# Mutational analysis of an antibody Fv against an Immunity protein 35 domain

The starting design is an antibody Fv modelled against the strands and loops of an Immunity protein 35 domain-containing protein from Streptosporangiales. All structures and outcomes described here are computed predictions rather than measurements.

Target sequence: MTATPREQSRTYLLGKLARELELRGINVELHINPTSLRVIVSGSAAETVECVDAADGWFYCWSWGDIVESADDPSAAADRILRSFGTPMPPPRPSLD

Starting design: VH: QVQLQESGPGLVKPSETLSLTCTVSGFSIDDDYWHWVRQAPGKGLEWLGVIDERGRTRYNTPFTSRLTISVDTSKNQFSLKLSSVTAADTAVYYCARIRPAEEDHWGQGTLVTVSS VL: EIVLTQSPDFQSVTPKEKVTITCRASQSFRSFYHWYQQKPDQSPKLLIKHTTNLESGIPSRFSGSGSGTDFTLTINSLEAEDAATYYCQQHHGYKMTFGQGTKLEIK

This is the structural model for those sequences.
């Protein structure tokens, strides 16, 4: 099977972000098909970054849809990820029973 | 192929709790984001909330006091409970899988009528 | 909180005409905009993702554009099967927001 040009670009760009995060001491896992980057925050906590083609070029985004940064600057994206580790999504809410 | 199917009672009495289940087939519910969206007759789409693979939720502001979304990974299902319903909660309810880099998957929708 | 306001709410259109639907966001965020088509008694169908990208199987007469707070869905040379309600949609702060919808009917 041959990856599409779009999937090849995702793999390349997420690979660049993975390297920038690893340089900052952050553990990551690159997943293929579909291509995404799991960022391991602390202990068992992890969040997923995806890469999408948009009108202004490629962007890194969190899997819930929020934009991280332009993929033109993986270093800036890595810095932003470090700054945003505290609140990617709220914790589960107690049941309203 | 990934398929989502809503199920639950089609008629709910006012002041009671509306309860729906979305059954996912062809795909594991783990590592994903699962949405509930509704549409009152003749009205637009209204996002209700989302639950992620770790049970974290975000609800649309009008529903924060009445809405609970939960997941049961052993049954590959996620569920919606909406308490204290009124006629304004009559709608078609959709479940959906939506990710930035992937195609959408939507259930066919189920009508829930709130009536005495 | 973000509000998406579509224009027009309703339009009656002759086949082969060009149709333009706009979506205006109440605040400027770096957000992707998406367009959905919904026919009566059907689930919403994603047409355009990330402002400009056509989904697989969507005819090339559909296109999307925009930036900042103003986004547009265009249908070049409308066909009868395009009669539907159209919604813009975006993500911000972990939440999804839909526009109020634009209903297109054939004259």
């Amino acid at each position: 099977m041959t990856a599409t040009p779009r999937e090849q670009s995702r793999t390349y760009l997420l690979g660049k972000l993975a390297r920038e995060l690893e340089l900052r001491g952050i553990n990551v896992e690159l997943h293929i098909n579909p291509t995404s980057l799991r960022v391991i925050v602390s202990g068992s906590a992890a969040e997923t970054v995806e890469c999408v083609d948009a009108a202004d070029g490629w962007f890194y985004c969190w899997s819930w849809g929020d934009i991280v940064e332009s993929a033109d600057d993986p270093s800036a994206a890595a810095d932003r990820i470090l700054r945003s580790f505290g609140t990617p999504m709220p914790p589960p809410r107690p049941s309203l029973d | 192929q990934v398929q989502l199917q809503e199920s639950g009672p089609g008629l709910v009495k006012p002041s009671e709790t509306l309860s729906l289940t979305c059954t996912v087939s062809g795909f594991s519910i783990d590592d994903d984001y699962w949405h509930w969206v509704r549409q009152a007759p003749g009205k637009g789409l209204e996002w209700l909330g989302v639950i992620d693979e770790r049970g974290r939720t975000r609800y649309n502001t009008p529903f924060t006091s009445r809405l609970t979304i939960s997941v049961d990974t052993s049954k590959n299902q996620f569920s919606l409970k909406l308490s204290s319903v009124t006629a304004a909660d009559t709608a078609v309810y959709y479940c959906a899988r939506i990710r930035p880099a992937e195609e959408d998957h939507w259930g066919q929708g189920t009508l829930v009528t709130v009536s005495s | 909180e973000i509000v998406l306001t579509q224009s027009p709410d309703f339009q009656s259109v002759t086949p082969k005409e060009k149709v333009t639907i706009t979506c205006r966001a109440s605040q400027s965020f770096r957000s992707f905009y998406h367009w959905y088509q919904q026919k009566p008694d059907q689930s919403p169908k994603l047409l355009i993702k990330h402002t400009t990208n056509l989904e697989s199987g969507i005819p090339s007469r559909f296109s999307g554009s925009g930036s900042g707070t103003d986004f547009t869905l265009t249908i070049n040379s409308l066909e009868a099967e395009d009669a539907a309600t159209y919604y813009c949609q975006q993500h911000h702060g972990y939440k999804m927001t839909f526009g109020q919808g634009t209903k297109l009917e054939i004259k």

Numbering is sequential along each chain. Heavy-chain Asp31, Arg56 and Arg99 form salt bridges with target Arg38, Glu47 and Glu50, respectively. Light-chain Phe32 rests on a hydrophobic patch, and CDR-L3 follows the target loop from Trp64 to Asp66. Each design is compared with its parent, the best design so far.

## 1. Heavy-chain G55N and E102R, light-chain F32S

Heavy-chain Gly55 grazes target Pro92, and heavy-chain Glu102 lies against Pro34. Light-chain Phe32 covers target Ala54, Phe59, Cys61 and Ile67. Predicted affinity falls sharply. No reliable pose emerges, so lost hydrophobic packing is only one possible cause.

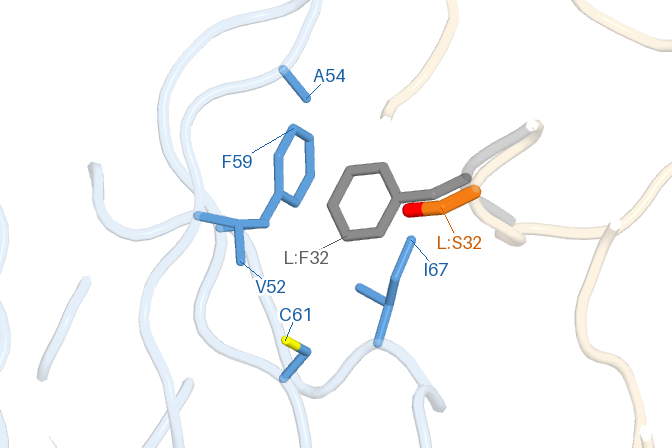
Light-chain F32S, overlaid on the parent's pose, with the old side chain gray, the new one orange, and target residues including Phe59 and Ile67 blue. In every panel, a dashed line is a polar contact in that particular model; the text goes by what most predictions agree on, which may be fewer bonds.

## 2. Heavy-chain Y59Q, light-chain F32M and H50K

Heavy-chain Tyr59 contacts target Arg93, while light-chain Phe32 and His50 meet the hydrophobic patch and target Val52. The design ranks far lower. Its placement is again uncertain, and although both designs so far replace Phe32, neither isolates that mutation.

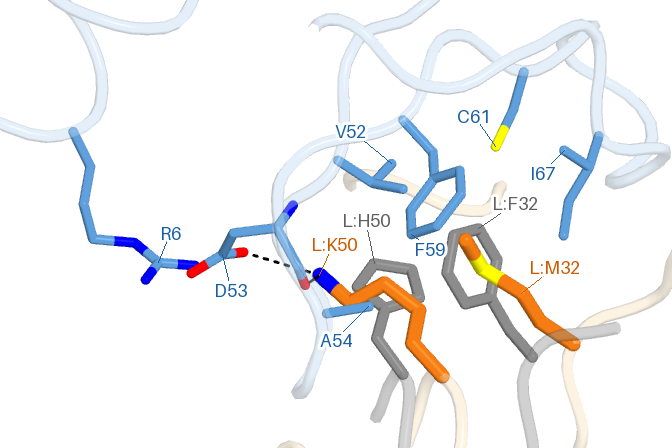
Light-chain F32M and H50K with target Val52, Phe59 and Ile67.

## 3. Heavy-chain E53D, light-chain H91S and M96L

Heavy-chain Glu53 just reaches target Arg38, light-chain His91 rests on target Gly65, and light-chain Met96 has no persistent contact. The modelled interface improves, and this design becomes the parent.

The pose shifts: Ser91 skims target Trp64 to Asp66, light-chain His92 gains a hydrogen bond to target Asp66, and some heavy-chain contacts with target Met89 and Arg93 disappear. Neither Asp53 nor Leu96 steadily touches the target. The smaller serine may let CDR-L3 settle against the loop, although its contribution is not isolated.

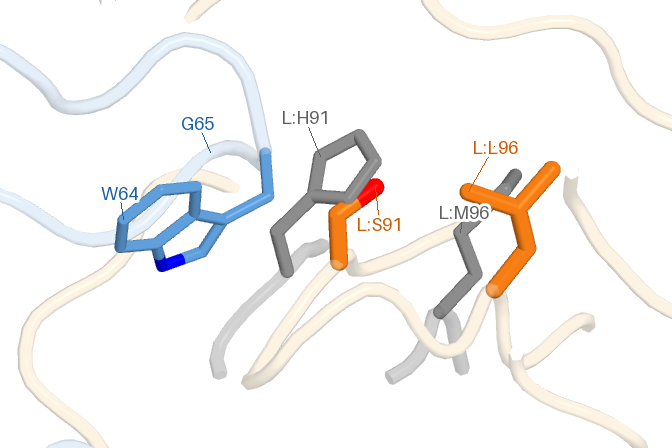
Light-chain H91S and M96L with target Trp64 and Gly65.

## 4. Heavy-chain R54T

Arg54 in CDR-H2 lies near the similarly charged target Arg38. Predicted affinity is essentially unchanged, and the parent is kept. Threonine only brushes target Arg38 and Ala46, suggesting that any repulsion costs little.

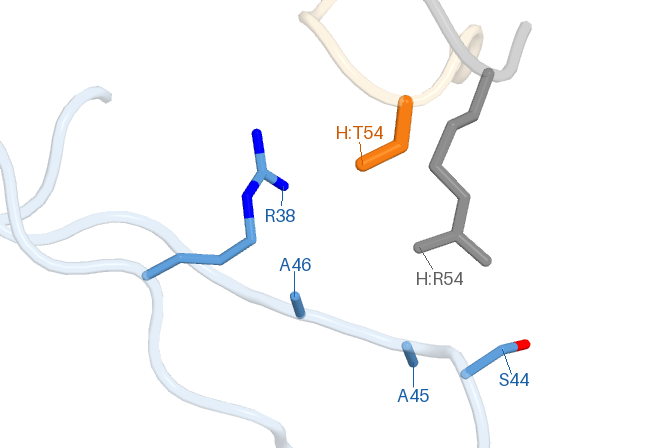
Heavy-chain R54T with target Arg38 and Ala46.

## 5. Heavy-chain T57N

Thr57 in CDR-H2 makes no lasting target contact. The design ranks about level with the parent and is set aside. Asparagine also finds no partner, which probably explains the indifference.

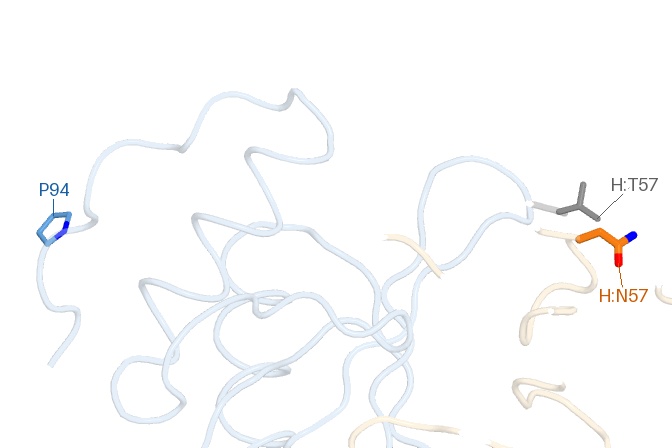
Heavy-chain T57N with target Pro94.

## 6. Light-chain Y94K

Tyr94 in CDR-L3 leans on target Trp64. The design is predicted to bind more tightly and is carried forward. Lysine keeps that packing and adds a salt bridge to target Glu47, while light-chain Ser91 gains a hydrogen bond to the Trp64 backbone. A long aliphatic chain with a positive tip plausibly suits this aromatic and acidic site.

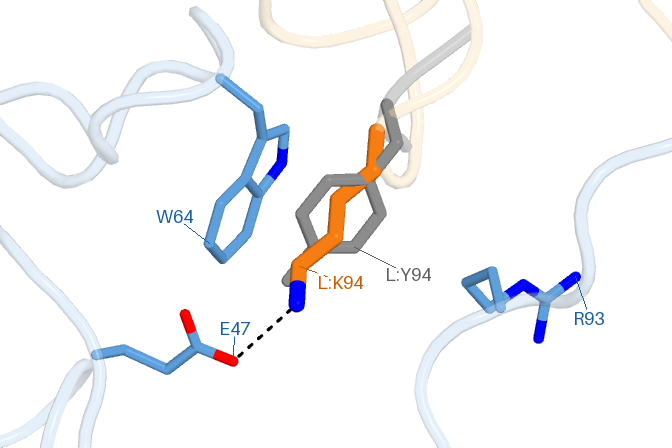
Light-chain Y94K with target Glu47 and Trp64.

## 7. Heavy-chain R97N and A101E, light-chain R30Y

Heavy-chain Arg97 grazes target Pro34, and heavy-chain Ala101 meets target Glu50 through packing and a backbone hydrogen bond. Light-chain Arg30, near target Arg80, pairs with Glu69 and bonds to the backbone of Ile67 and Val68. The calculation strongly disfavors the design.

Asn97 loses contact, Glu101 trades target Glu50 for Val52 packing and salt bridges to Arg6 and Arg10, and Tyr30 lies on target Phe59 and Ile67. The new salt bridges apparently fail to offset the losses, though no single mutation can be blamed.

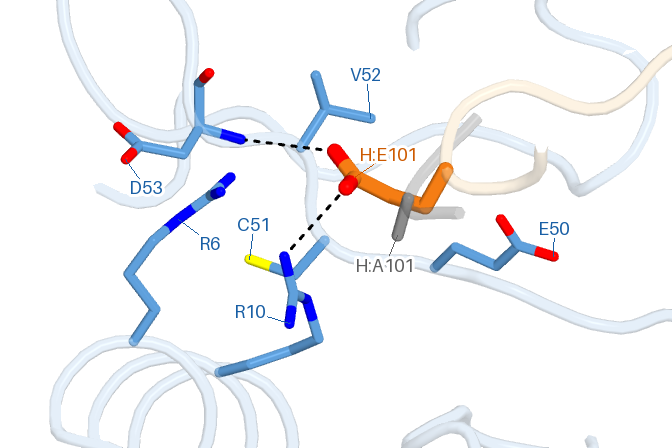
Heavy-chain A101E with target Arg6, Arg10 and Glu50.

## 8. Light-chain R30Y, N53I and K94L

Arg30 engages target Ile67 to Glu69, Asn53 bonds to the backbone of target Asp53, and Lys94 contacts target Glu47 and Trp64. The modelled interface deteriorates markedly. In a shifted pose, Tyr30 meets target Phe59 and Ile67, Ile53 meets target Asp53, and Leu94 meets target Trp64 and Pro94. Exchanging salt bridges and hydrogen bonds for packing probably suits this acidic surface poorly.

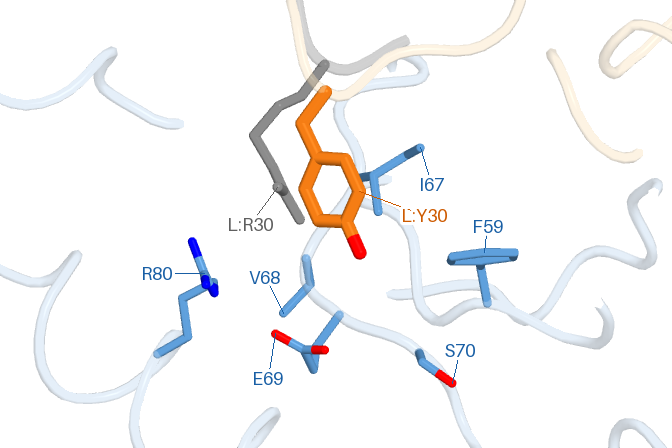
Light-chain R30Y with target Phe59, Ile67 and Glu69.

## 9. Heavy-chain R99S

Arg99 in CDR-H3 forms a salt bridge with target Glu50. The design is predicted to bind more weakly. Serine still hydrogen-bonds to Glu50, but a neutral hydroxyl seems an incomplete substitute for the positive charge.

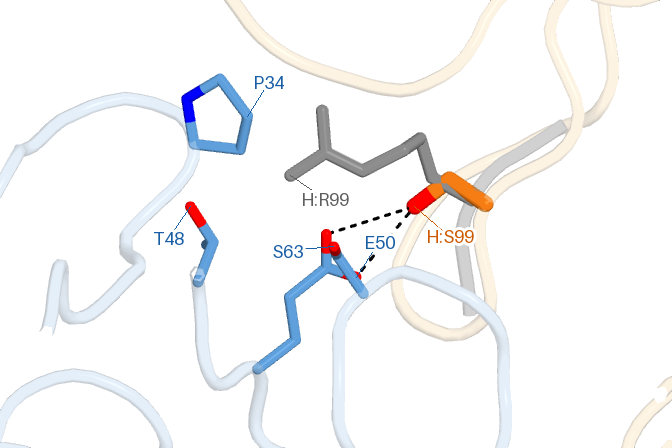
Heavy-chain R99S with target Glu50 and Ser63.

## 10. Heavy-chain D52N, R54V and A101S

Asp52 has no stable contact, Arg54 sits near target Arg38, and Ala101 lies against target Glu50. Predicted affinity rises, making this the new parent.

Asn52 hydrogen-bonds to target Glu47 and the Ala46 backbone, while Val54 makes only glancing contacts. Ser101 keeps the backbone bond to target Glu50 and adds one through its hydroxyl. Heavy-chain Asp31 and Tyr33 gain bonds to target Thr48, although light-chain Arg30 loses its bonds to the target backbone. Neutral donors beside target carboxylates may explain the gain, but the mutations are not tested separately.

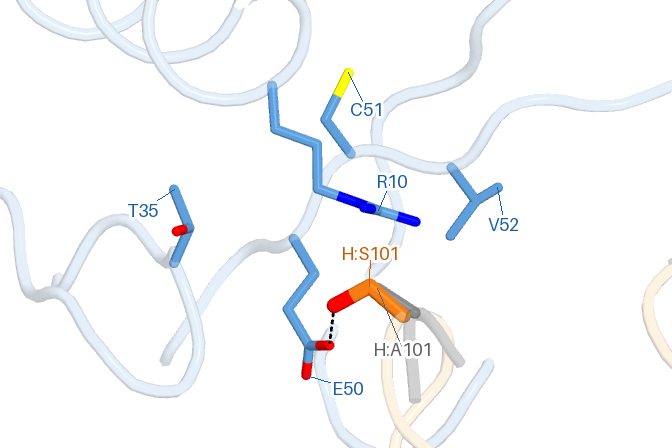
Heavy-chain A101S with target Glu50 and Val52.

## 11. Heavy-chain V54S

Val54 lightly touches target Arg38, Gly43, Ser44 and Ala46. The calculation shows no clear preference, so valine stays. Serine contacts target Ala45 and bonds to the Ala46 backbone, perhaps gaining no more than it gives up in bonds to water.

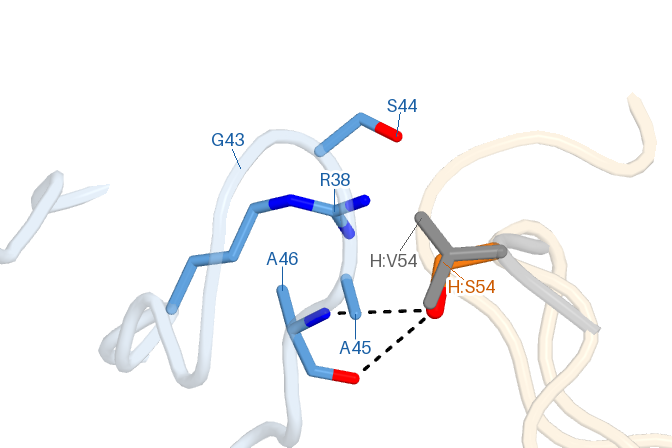
Heavy-chain V54S with target Ala45 and Ala46.

## 12. Light-chain K94Y

In this parent, Lys94 rests on target Trp64 and bonds through its backbone to target Asp66. The reversion ranks lower. Tyrosine keeps the packing but loses that bond, and heavy-chain Asp31 and Asn52 lose bonds to target Thr48 and Glu47. Lysine is thus preferred even without its earlier salt bridge, possibly because it supports the surrounding polar network.

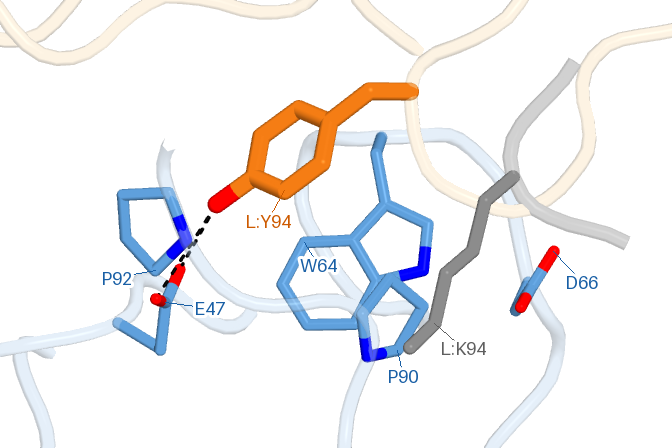
Light-chain K94Y with target Glu47, Trp64 and Asp66.

## 13. Light-chain R30F

Arg30 in CDR-L1 pairs with target Glu69 but lies near target Arg80. Predicted affinity holds about steady, and arginine is retained. Phenylalanine settles on target Phe59 and Ile67, so packing and relief of repulsion may balance the lost salt bridge.

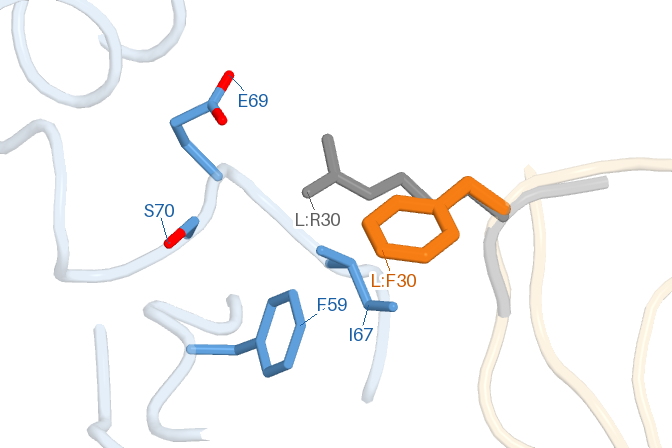
Light-chain R30F with target Phe59, Ile67 and Glu69.

## 14. Heavy-chain V54S and P100A, light-chain S91N

Heavy-chain Val54 makes marginal contacts, whereas heavy-chain Pro100 fits against target Glu50, Cys61 and Ser63. Light-chain Ser91 touches target Gly65 and bonds to Asp66. The design is disfavored by the calculation.

Ser54 has no steady partner, Ala100 contacts only target Ser63, and Asn91 bonds to the backbone of target Trp64 instead. Since V54S alone is neutral, lost proline packing or lost Asp66 bonds are the likelier causes.

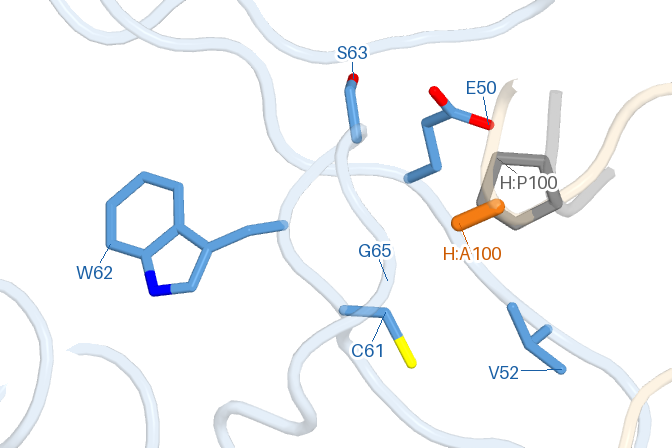
Heavy-chain P100A with target Glu50, Cys61 and Ser63.

## 15. Light-chain F32W

Phe32 covers target Val52, Ala54, Phe59, Cys61 and Ile67. Predicted affinity falls. Tryptophan covers the same residues, but heavy-chain Tyr33 loses target Thr48 and heavy-chain Asn52 loses target Glu47. The larger ring may disturb how the heavy chain sits.

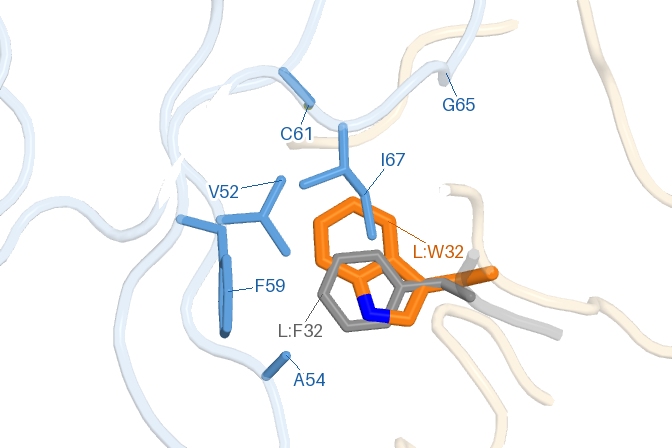
Light-chain F32W with target Val52, Phe59 and Ile67.

## 16. Heavy-chain Y33Q and I98Q, light-chain S31W

Heavy-chain Tyr33 bonds to target Glu47 and Thr48 and lies across Thr48, Ser63 and Trp64. Heavy-chain Ile98 and light-chain Ser31 graze target Ser63 and Ile67, respectively. The modelled interface deteriorates.

Gln33 retains only target Ser63 and Trp64, heavy-chain Asn52 loses its bonds to the target, and Gln98 and Trp31 remain marginal. Removal of the tyrosine is a plausible cause, though not an isolated one.

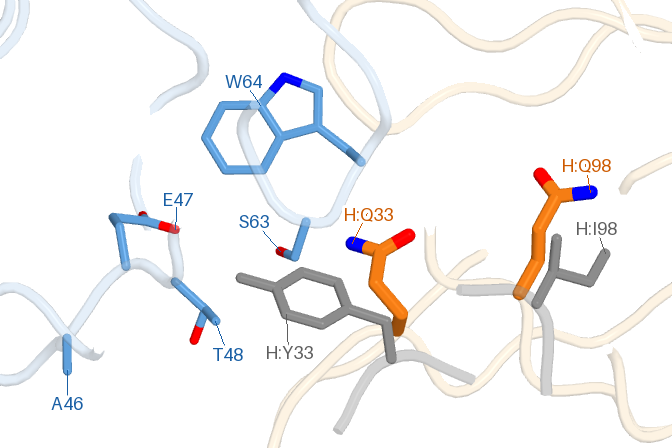
Heavy-chain Y33Q and I98Q with target Glu47, Thr48, Ser63 and Trp64.

## Final design and target preferences

Design 10 is the best overall and ranks far above the start, with a confidently predicted interface. It carries heavy-chain D52N, E53D, R54V and A101S, and light-chain H91S, Y94K and M96L.

Final design: VH: QVQLQESGPGLVKPSETLSLTCTVSGFSIDDDYWHWVRQAPGKGLEWLGVINDVGRTRYNTPFTSRLTISVDTSKNQFSLKLSSVTAADTAVYYCARIRPSEEDHWGQGTLVTVSS VL: EIVLTQSPDFQSVTPKEKVTITCRASQSFRSFYHWYQQKPDQSPKLLIKHTTNLESGIPSRFSGSGSGTDFTLTINSLEAEDAATYYCQQSHGKKLTFGQGTKLEIK

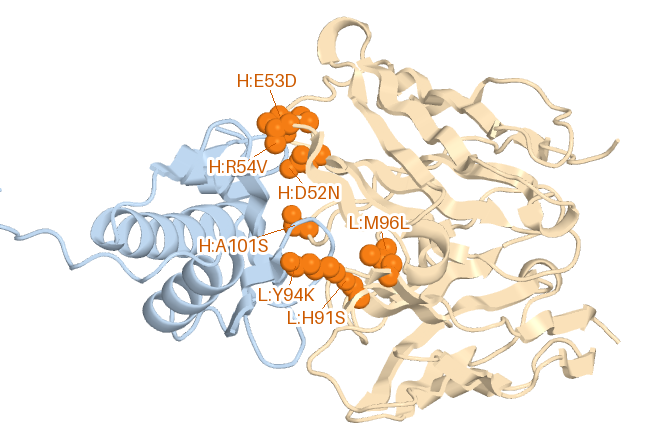
The final complex, with the target pale blue, the binder pale orange, and side chains that differ from the start as orange spheres.

The predictions favor positive charges and hydrogen-bond donors facing target Glu47, Glu50 and Asp66, with a moderately sized aromatic ring on the patch around target Phe59. Single mutations support heavy-chain Arg99 and light-chain Lys94 and Phe32. Evidence for heavy-chain Tyr33, Asn52, Pro100 and Ser101, and for a small polar residue at light-chain position 91, comes only from combined mutations. In the final model, heavy-chain Asp31 and Asp53 also pair with target Arg38, and heavy-chain Arg56 and Arg58 with target Glu47.

Heavy-chain positions 54 and 57 tolerate the substitutions tried, and light-chain position 30 accepts phenylalanine. The calculations disfavor enlarging light-chain Phe32, removing the charge opposite target Glu50, and making several polar contacts hydrophobic at once. A new contact does not by itself raise predicted affinity, especially when existing ones are lost.